Researcher: The target is a SnoaL-like domain-containing protein, possibly just one domain of it, and the binder is a 78-residue minibinder.

Target sequence: MSSVADLLAANLHDVFGNRDATDRRAAIDRIYTEDVSFIDPEGVVTGRDALGKKAADLLENAGPDFVFTEVGLRYATADTGALAWEFGPAGAPVARGIDIITVKDGRIATLLTMFAG

Starting binder: SEKRKLFERFKEEHTRKILRFARRNGKKFNEVVQKKFKEMLEELEKKYEEEKDELSDKELETLVAVFFFKFYLWFKMQ

The predicted pose of the binder on its target:
Amino acid sequence: MSSVADLLAANLHDVFGNRDATDRRAAIDRIYTEDVSFIDPEGVVTGRDALGKKAADLLENAGPDFVFTEVGLRYATADTGALAWEFGPAGAPVARGIDIITVKDGRIATLLTMFAG
Amino acid sequence: SEKRKLFERFKEEHTRKILRFARRNGKKFNEVVQKKFKEMLEELEKKYEEEKDELSDKELETLVAVFFFKFYLWFKMQ
Repeated sequence: MSSVADLLAANLHDVFGNRDATDRRAAIDRIYTEDVSFIDPEGVVTGRDALGKKAADLLENAGPDFVFTEVGLRYATADTGALAWEFGPAGAPVARGIDIITVKDGRIATLLTMFAG
Repeated sequence: SEKRKLFERFKEEHTRKILRFARRNGKKFNEVVQKKFKEMLEELEKKYEEEKDELSDKELETLVAVFFFKFYLWFKMQ
């Protein structure tokens, strides 16, 4: 059973930062509930397919050397977690934000992504 | 020049990705978006002219990607 901290890391590195579409889909099926809610500045989408499209769109419109880097600690309660991140060329990020998750039955049920202004 | 050709190719490749994103998500390239896009291209051209003699091919690719990604983030919110 994956911890809340492990789910934060998998969401960031195995899904949103994962350019291998097959591996990314496997991670999506493993770490999210079927009806996961993903909230970002564009609004809310529901389900693994819709979340996967968001990840694919992000990575398609990024440079090949863009990576997610964790910033600070992975914060976790029994069912809630938070992790700050940077995204862009290593050492020269172009975006920063925070992911907040809720967990149900060992899977992410909600993901809120906030971009720093 | 060879560097100019590469720069134009990177811009063209990223433009196609932006347009695909727009189609897949039902977003229009209206007058506001076109103006913002033109402004990004003008800033990128200035940066290219300032740095072209100091950039490797890989660094040029990254420069273009950074400018286009910033535009993409803005466009997502429109």

What is the site like?

Modeller: Every structure and binding outcome here is a computed prediction, with nothing measured experimentally. The target offers a hydrophobic patch, including Leu58, Phe66, Phe87, Val94 and Phe115, which the binder's third helix covers. The binder's first helix meets a target helix bearing Lys53, Asp57 and Glu60, and a target loop adds the acidic Asp40 and Glu42.

Researcher: With the start as the running best, what does histidine in place of the binder's Tyr72 do?

Modeller: Predicted affinity decreases sharply. This third-helix tyrosine lies against target Leu58 and Asn61 and hydrogen bonds to the Leu58 backbone. Histidine is shorter and more polar, so it may fill that space poorly, though the candidate has no reliable bound structure to confirm this.

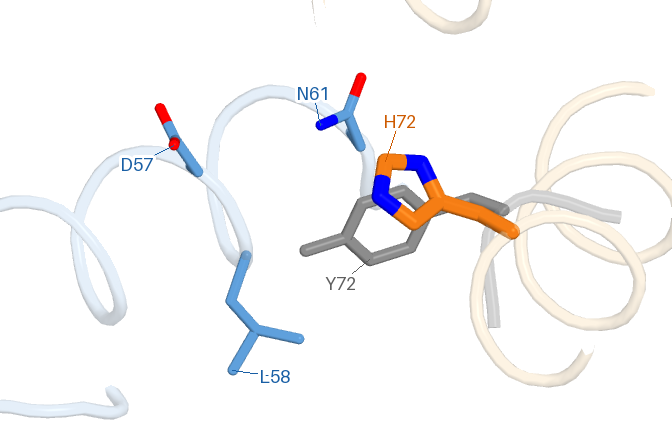
Histidine (orange) in place of Tyr72 (gray), with target Asp57, Leu58 and Asn61 in blue. These views use one predicted model apiece and draw its polar contacts as dashes; the text follows the consensus of the predictions, so the two can differ.

Researcher: What about glutamate in place of both Lys5 and Lys70, with lysine in place of Glu12?

Modeller: That candidate is predicted to bind far worse, and its placement is uncertain. Of the original residues, only Lys70 steadily touches the target, at Val94. That makes it the natural suspect, but the mutations are not separated.

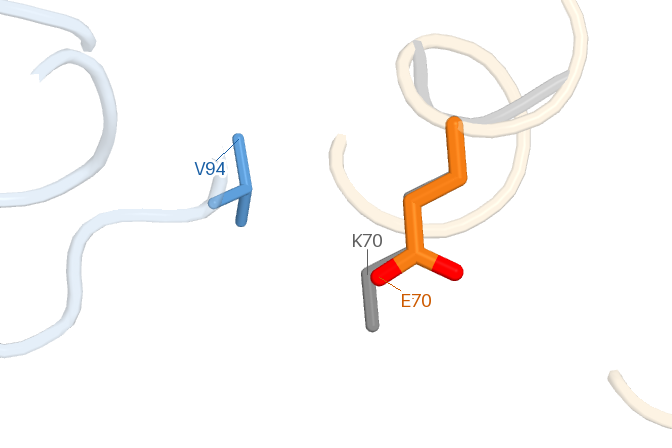
Glutamate in place of Lys70, overlaid on the earlier pose beside target Val94.

Researcher: And arginine in place of both Phe21 and Lys70, with leucine in place of Phe69?

Modeller: Predicted binding is much worse, with no dependable pose. In the running best, Phe21 meets target Asp57, Lys70 meets target Val94, and Phe69 sits amid the hydrophobic patch. Losing that central ring could be costly, though any of the mutations may contribute.

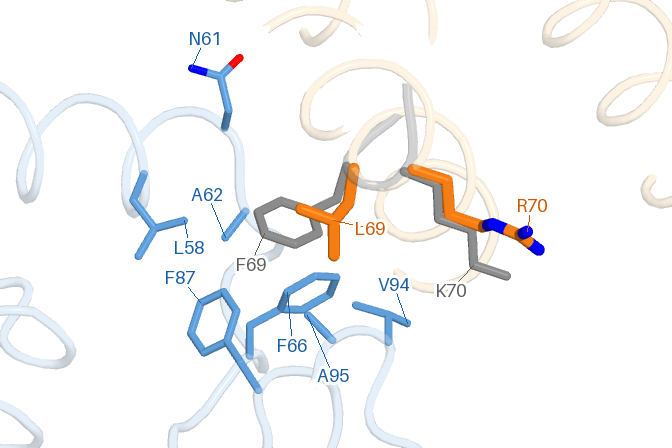
Leucine in place of Phe69 and arginine in place of Lys70, overlaid near target Phe66, Phe87 and Val94.

Researcher: Tyrosine in place of both Arg20 and Lys76, and phenylalanine in place of Lys70?

Modeller: Expected affinity falls steeply. Arg20 forms a salt bridge with target Glu60, as Lys76 does with target Asp40 and Glu42. Neutral rings cannot pair charges this way, which may explain the loss, but their own contacts are unresolved.

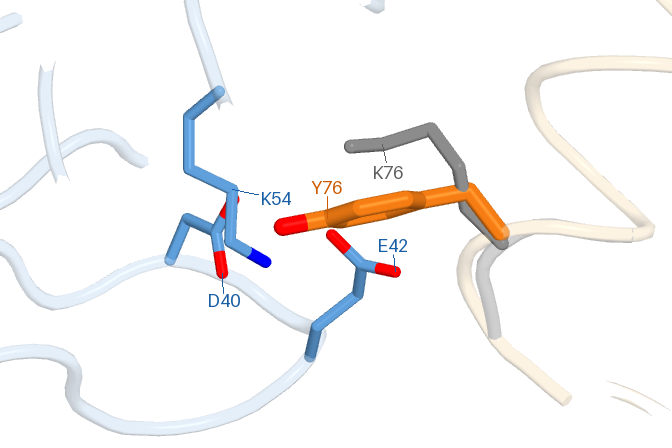
Tyrosine in place of Lys76, overlaid near target Asp40, Glu42 and Lys54.

Researcher: How does tyrosine in place of Asn25 fare?

Modeller: It is predicted to bind far worse. Asn25, on the first helix, hydrogen bonds to target Asp57. A bulky ring plausibly breaks that bond or crowds the target helix, although no trustworthy complex emerges.

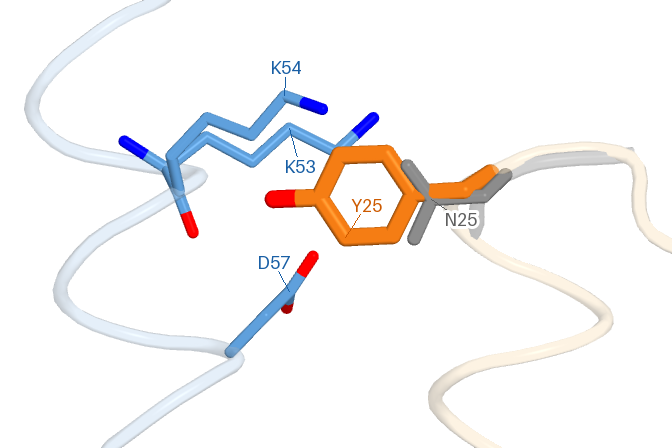
Tyrosine in place of Asn25, overlaid near target Lys53, Lys54 and Asp57.

Researcher: Glutamate in place of Arg24, methionine in place of Thr62 and histidine in place of Tyr72?

Modeller: Computed affinity decreases greatly, leaving the pose in doubt. Arg24 pairs with target Asp57 and Glu60, which would probably repel glutamate, and Thr62 hydrogen bonds to target Asp65. The histidine is already damaging alone, so the others' share is unknown.

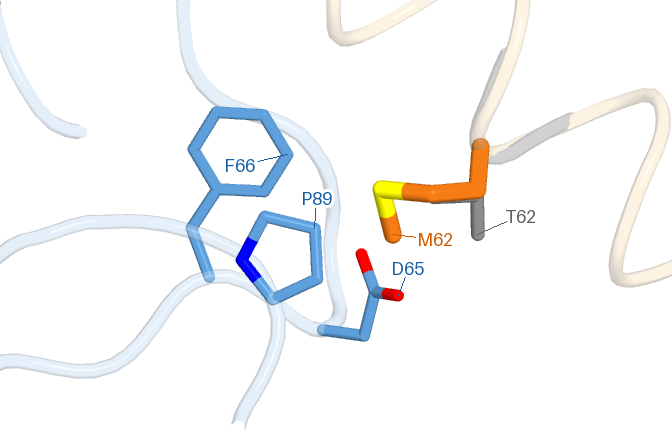
Methionine in place of Thr62, overlaid near target Asp65, Phe66 and Pro89.

Researcher: Take phenylalanine in place of Lys17, tryptophan in place of Arg24 and methionine in place of Lys76.

Modeller: This candidate is predicted to bind much worse and cannot be placed reliably. Lys17 rests against target Glu60, while Arg24 and Lys76 make salt bridges. Removing so much positive charge opposite an acidic surface is a plausible cause.

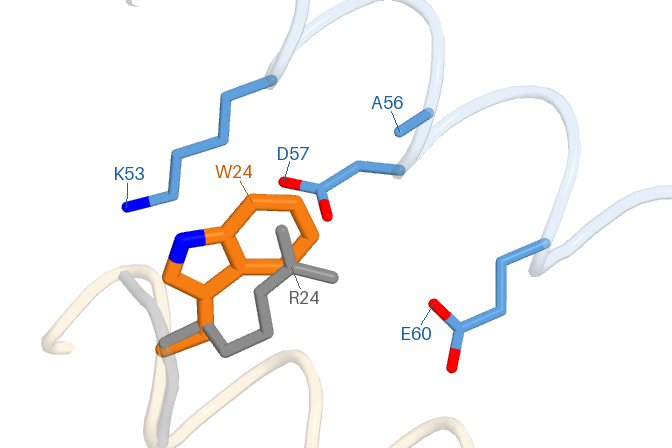
Tryptophan in place of Arg24, overlaid near target Lys53, Asp57 and Glu60.

Researcher: Histidine in place of Arg24, methionine in place of Glu61 and leucine in place of Ala65?

Modeller: A large decrease in affinity is predicted. Binder Glu61 and Ala65 touch target loop residues Pro64 and Phe66, respectively. Leucine might crowd that loop, and histidine probably forfeits the arginine's salt bridges, but the new arrangement is too uncertain to tell.

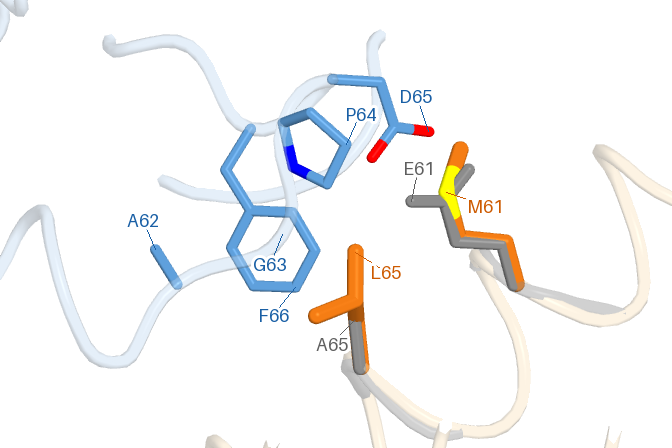
Leucine in place of Ala65 and methionine in place of Glu61, overlaid near target Pro64 and Phe66.

Researcher: What of phenylalanine in place of Ile18, isoleucine in place of Arg20 and methionine in place of Leu73?

Modeller: Predicted binding is about the same. Position 18 still only grazes target Asn61, and methionine keeps leucine's contact with target Phe115. The salt bridge from position 20 to target Glu60 disappears, along with some contacts elsewhere, while binder Asn25 gains a possibly compensating hydrogen bond to target Lys53.

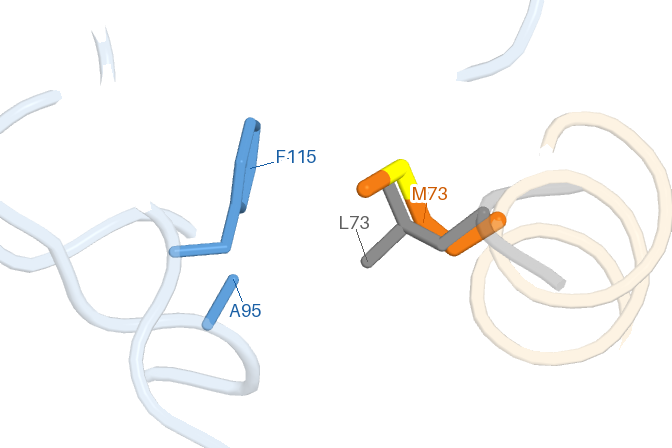
Methionine in place of Leu73, with target Ala95 and Phe115.

Researcher: Asparagine in place of both Phe21 and Val66, with tryptophan in place of Arg24?

Modeller: Expected affinity hardly moves, so the start remains the running best. Tryptophan loses the salt bridges but lies against target Lys53 and Asp57. That aspartate now hydrogen bonds to binder Asn21 and Tyr72 instead of Asn25. Binder Asn66 keeps target Val94 but loses Phe66 and Pro89. Gains and losses may cancel.

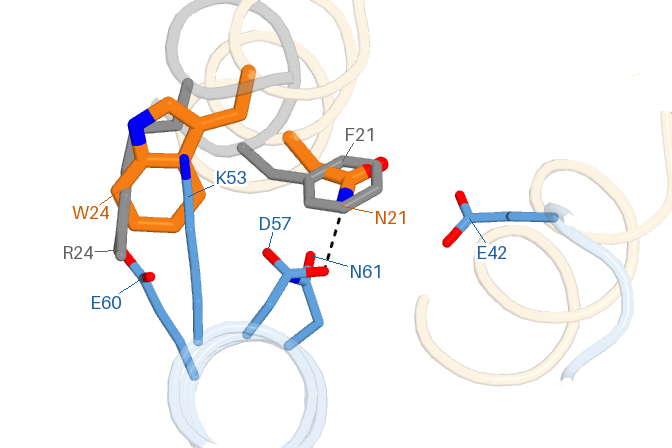
Tryptophan in place of Arg24 and asparagine in place of Phe21, with target Lys53, Asp57 and Glu60.

Researcher: Tyrosine in place of Phe21, serine in place of Glu54 and glycine in place of Ala65?

Modeller: This candidate is predicted to bind better and becomes the running best, carrying all three mutations forward. Tyrosine stays against target Asp57 and adds a hydrogen bond to target Glu42. Position 54, on the second helix, makes no steady target contact either way, and glycine only brushes target Phe66. No single mutation can take the credit.

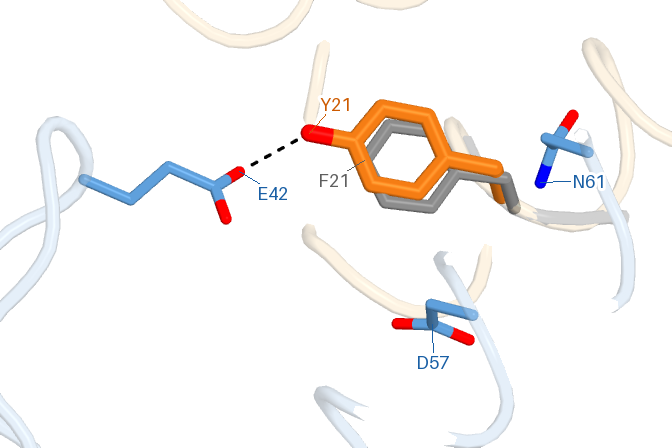
Tyrosine in place of Phe21, with target Glu42, Asp57 and Asn61.

Researcher: From there, asparagine in place of Lys17, isoleucine in place of Glu61 and leucine in place of Met77?

Modeller: Predicted affinity is essentially unchanged, and none is kept. Asparagine adds a hydrogen bond to the backbone of target Glu60, though binder Arg20 loses its packing there. Isoleucine still meets target Pro64, while leucine keeps target Pro41 but loses Phe115.

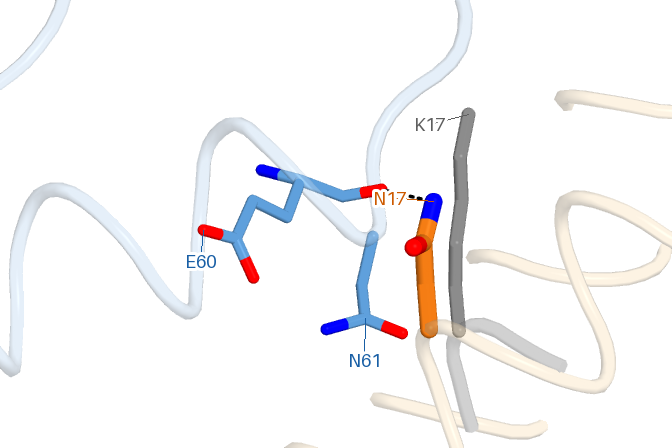
Asparagine in place of Lys17, with target Glu60 and Asn61.

Researcher: Arginine in place of both Lys17 and Phe69, plus valine in place of Arg20?

Modeller: Far worse binding is predicted, without a settled pose. Valine cannot form a salt bridge with target Glu60, and arginine at 69 would bring a charge into the hydrophobic patch. Burying that charge seems the likeliest problem, though it is not isolated.

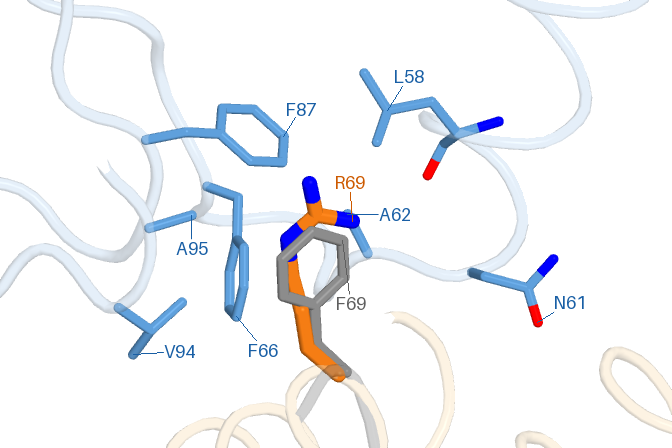
Arginine in place of Phe69, overlaid near target Leu58, Phe66, Phe87 and Val94.

Researcher: And phenylalanine in place of Arg20 alone?

Modeller: Predicted affinity decreases. Arginine lies along target Glu60 and pairs with its charge, whereas the ring finds no lasting contact. The salt bridge probably helps, although the earlier candidate with isoleucine here lacks it and holds level alongside other mutations.

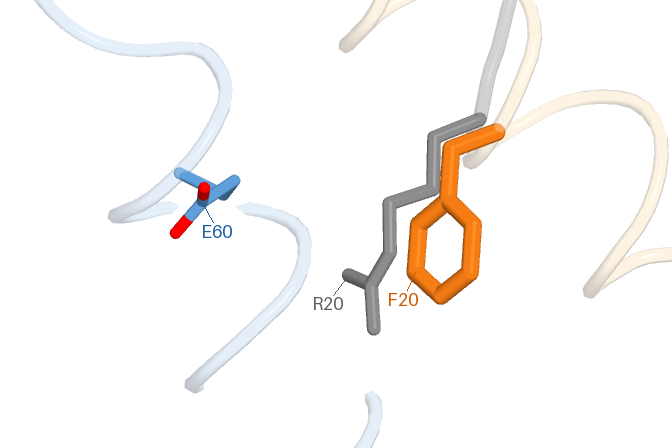
Phenylalanine in place of Arg20, with target Glu60.

Researcher: Leucine in place of Phe69, by itself?

Modeller: It is predicted to bind far worse. Leucine still reaches target Ala62, Phe66, Phe87 and Val94, but loses Leu58. Being hydrophobic is apparently insufficient: the broad, flat ring seems necessary to span the patch.

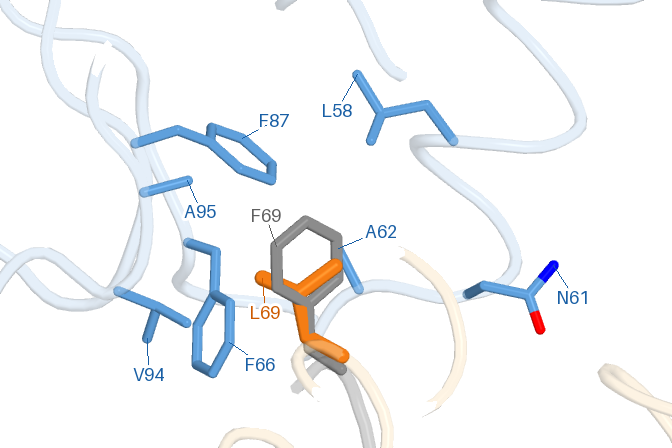
Leucine in place of Phe69, with target Leu58, Phe66, Phe87 and Val94.

Researcher: What happens with asparagine in place of Lys76?

Modeller: Modelled binding gets worse. Lysine, near the end of the third helix, bridges target Asp40 and Glu42 and touches Phe115. Asparagine retains only Glu42, now with a hydrogen bond. A long, positive side chain seems to suit this spot despite the like charge of target Lys54 nearby.

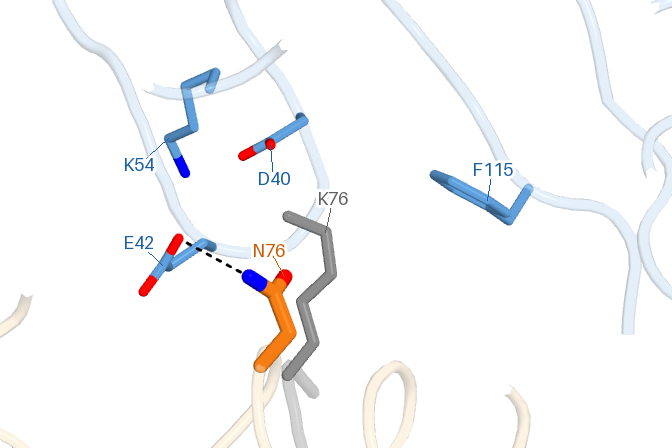
Asparagine in place of Lys76, with target Asp40, Glu42, Lys54 and Phe115.

Researcher: Arginine in place of His14?

Modeller: Predicted affinity increases, and the mutation joins the running best. The first-helix histidine only skims target Ala62 and Gly63, whereas arginine hydrogen bonds to the backbone of target Glu60 and Ala62. Its length probably lets it reach carbonyl oxygens exposed where the target helix ends.

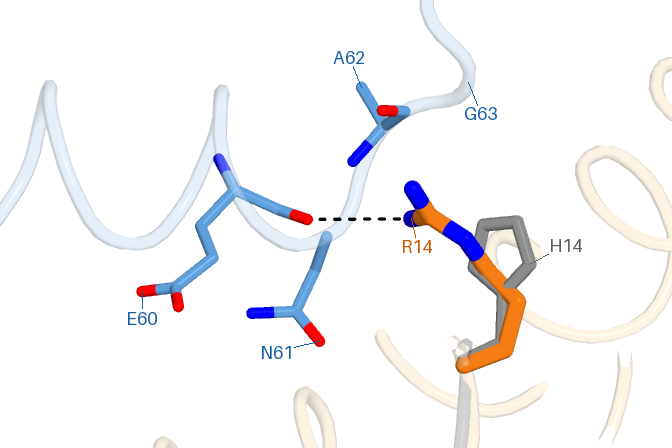
Arginine in place of His14, with target Glu60, Ala62 and Gly63.

Researcher: What about phenylalanine in place of Tyr21, restoring the starting residue?

Modeller: Binding is predicted to stay about level, so tyrosine remains. Phenylalanine keeps the contact with target Asp57 but loses the hydrogen bond to Glu42. Binder Lys27 also loses its salt bridge to that glutamate, and binder Met77 its contact with target Phe115. The hydroxyl thus seems to add little here, which cautions against crediting it for the earlier gain.

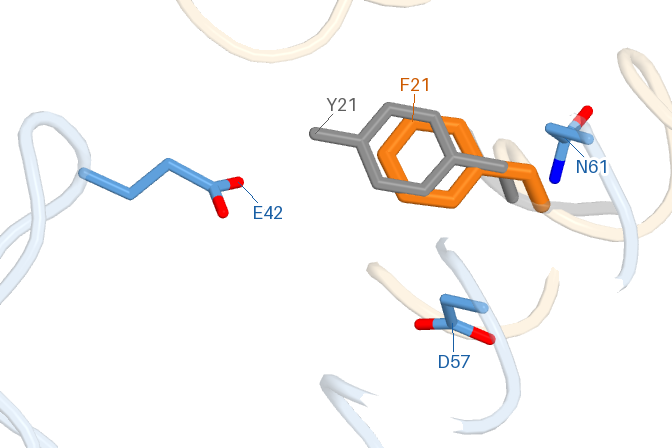
Phenylalanine in place of Tyr21, with target Glu42, Asp57 and Asn61.

Researcher: And asparagine in place of Phe69?

Modeller: Computed affinity drops sharply, and no credible bound arrangement appears. A small polar amide is presumably a poor substitute for a ring surrounded by target Leu58, Phe66, Phe87 and Val94.

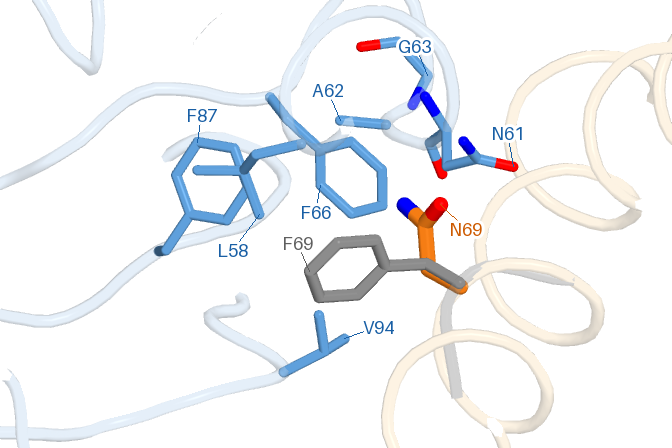
Asparagine in place of Phe69, overlaid near target Leu58, Phe66, Phe87 and Val94.

Researcher: Which design is best overall?

Modeller: The one with arginine in place of His14, tyrosine in place of Phe21, serine in place of Glu54 and glycine in place of Ala65. It is predicted to bind far better than the start, with a confidently modelled interface.

Final binder: SEKRKLFERFKEERTRKILRYARRNGKKFNEVVQKKFKEMLEELEKKYEEEKDSLSDKELETLVGVFFFKFYLWFKMQ

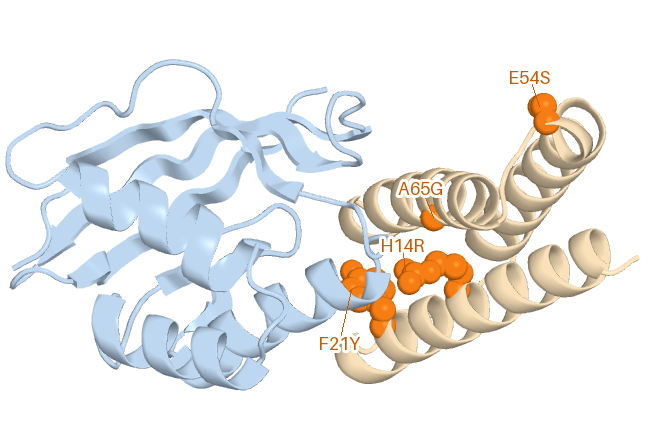
The final complex, with the target pale blue, the binder pale orange and side chains that differ from the start as orange spheres.

Researcher: So what does this target want from a binder?

Modeller: On the binder's third helix, the predictions favor phenylalanine at 69 spanning the hydrophobic patch, and tyrosine at 72 against target Leu58 and Asn61. Binder Val66, Leu73 and Met77 extend that surface and tolerate some change, at least in combination.

Around this core, they favor long, positive side chains: arginine at 14 for the target backbone at Glu60 and Ala62, arginine at 20 for target Glu60, and lysine at 76 for target Asp40 and Glu42. A small hydrogen-bonding asparagine at 25 suits target Asp57, while position 21 accepts either phenylalanine or tyrosine.

They argue against smaller or polar residues at 69, histidine at 72, a bulky ring at 25, and simply removing the charge at 20 or 76. Contacts alone are an imperfect guide, since losing the hydrogen bond at 21 leaves predicted affinity about the same, while leucine at 69 keeps most of its neighbours and is predicted to bind far worse.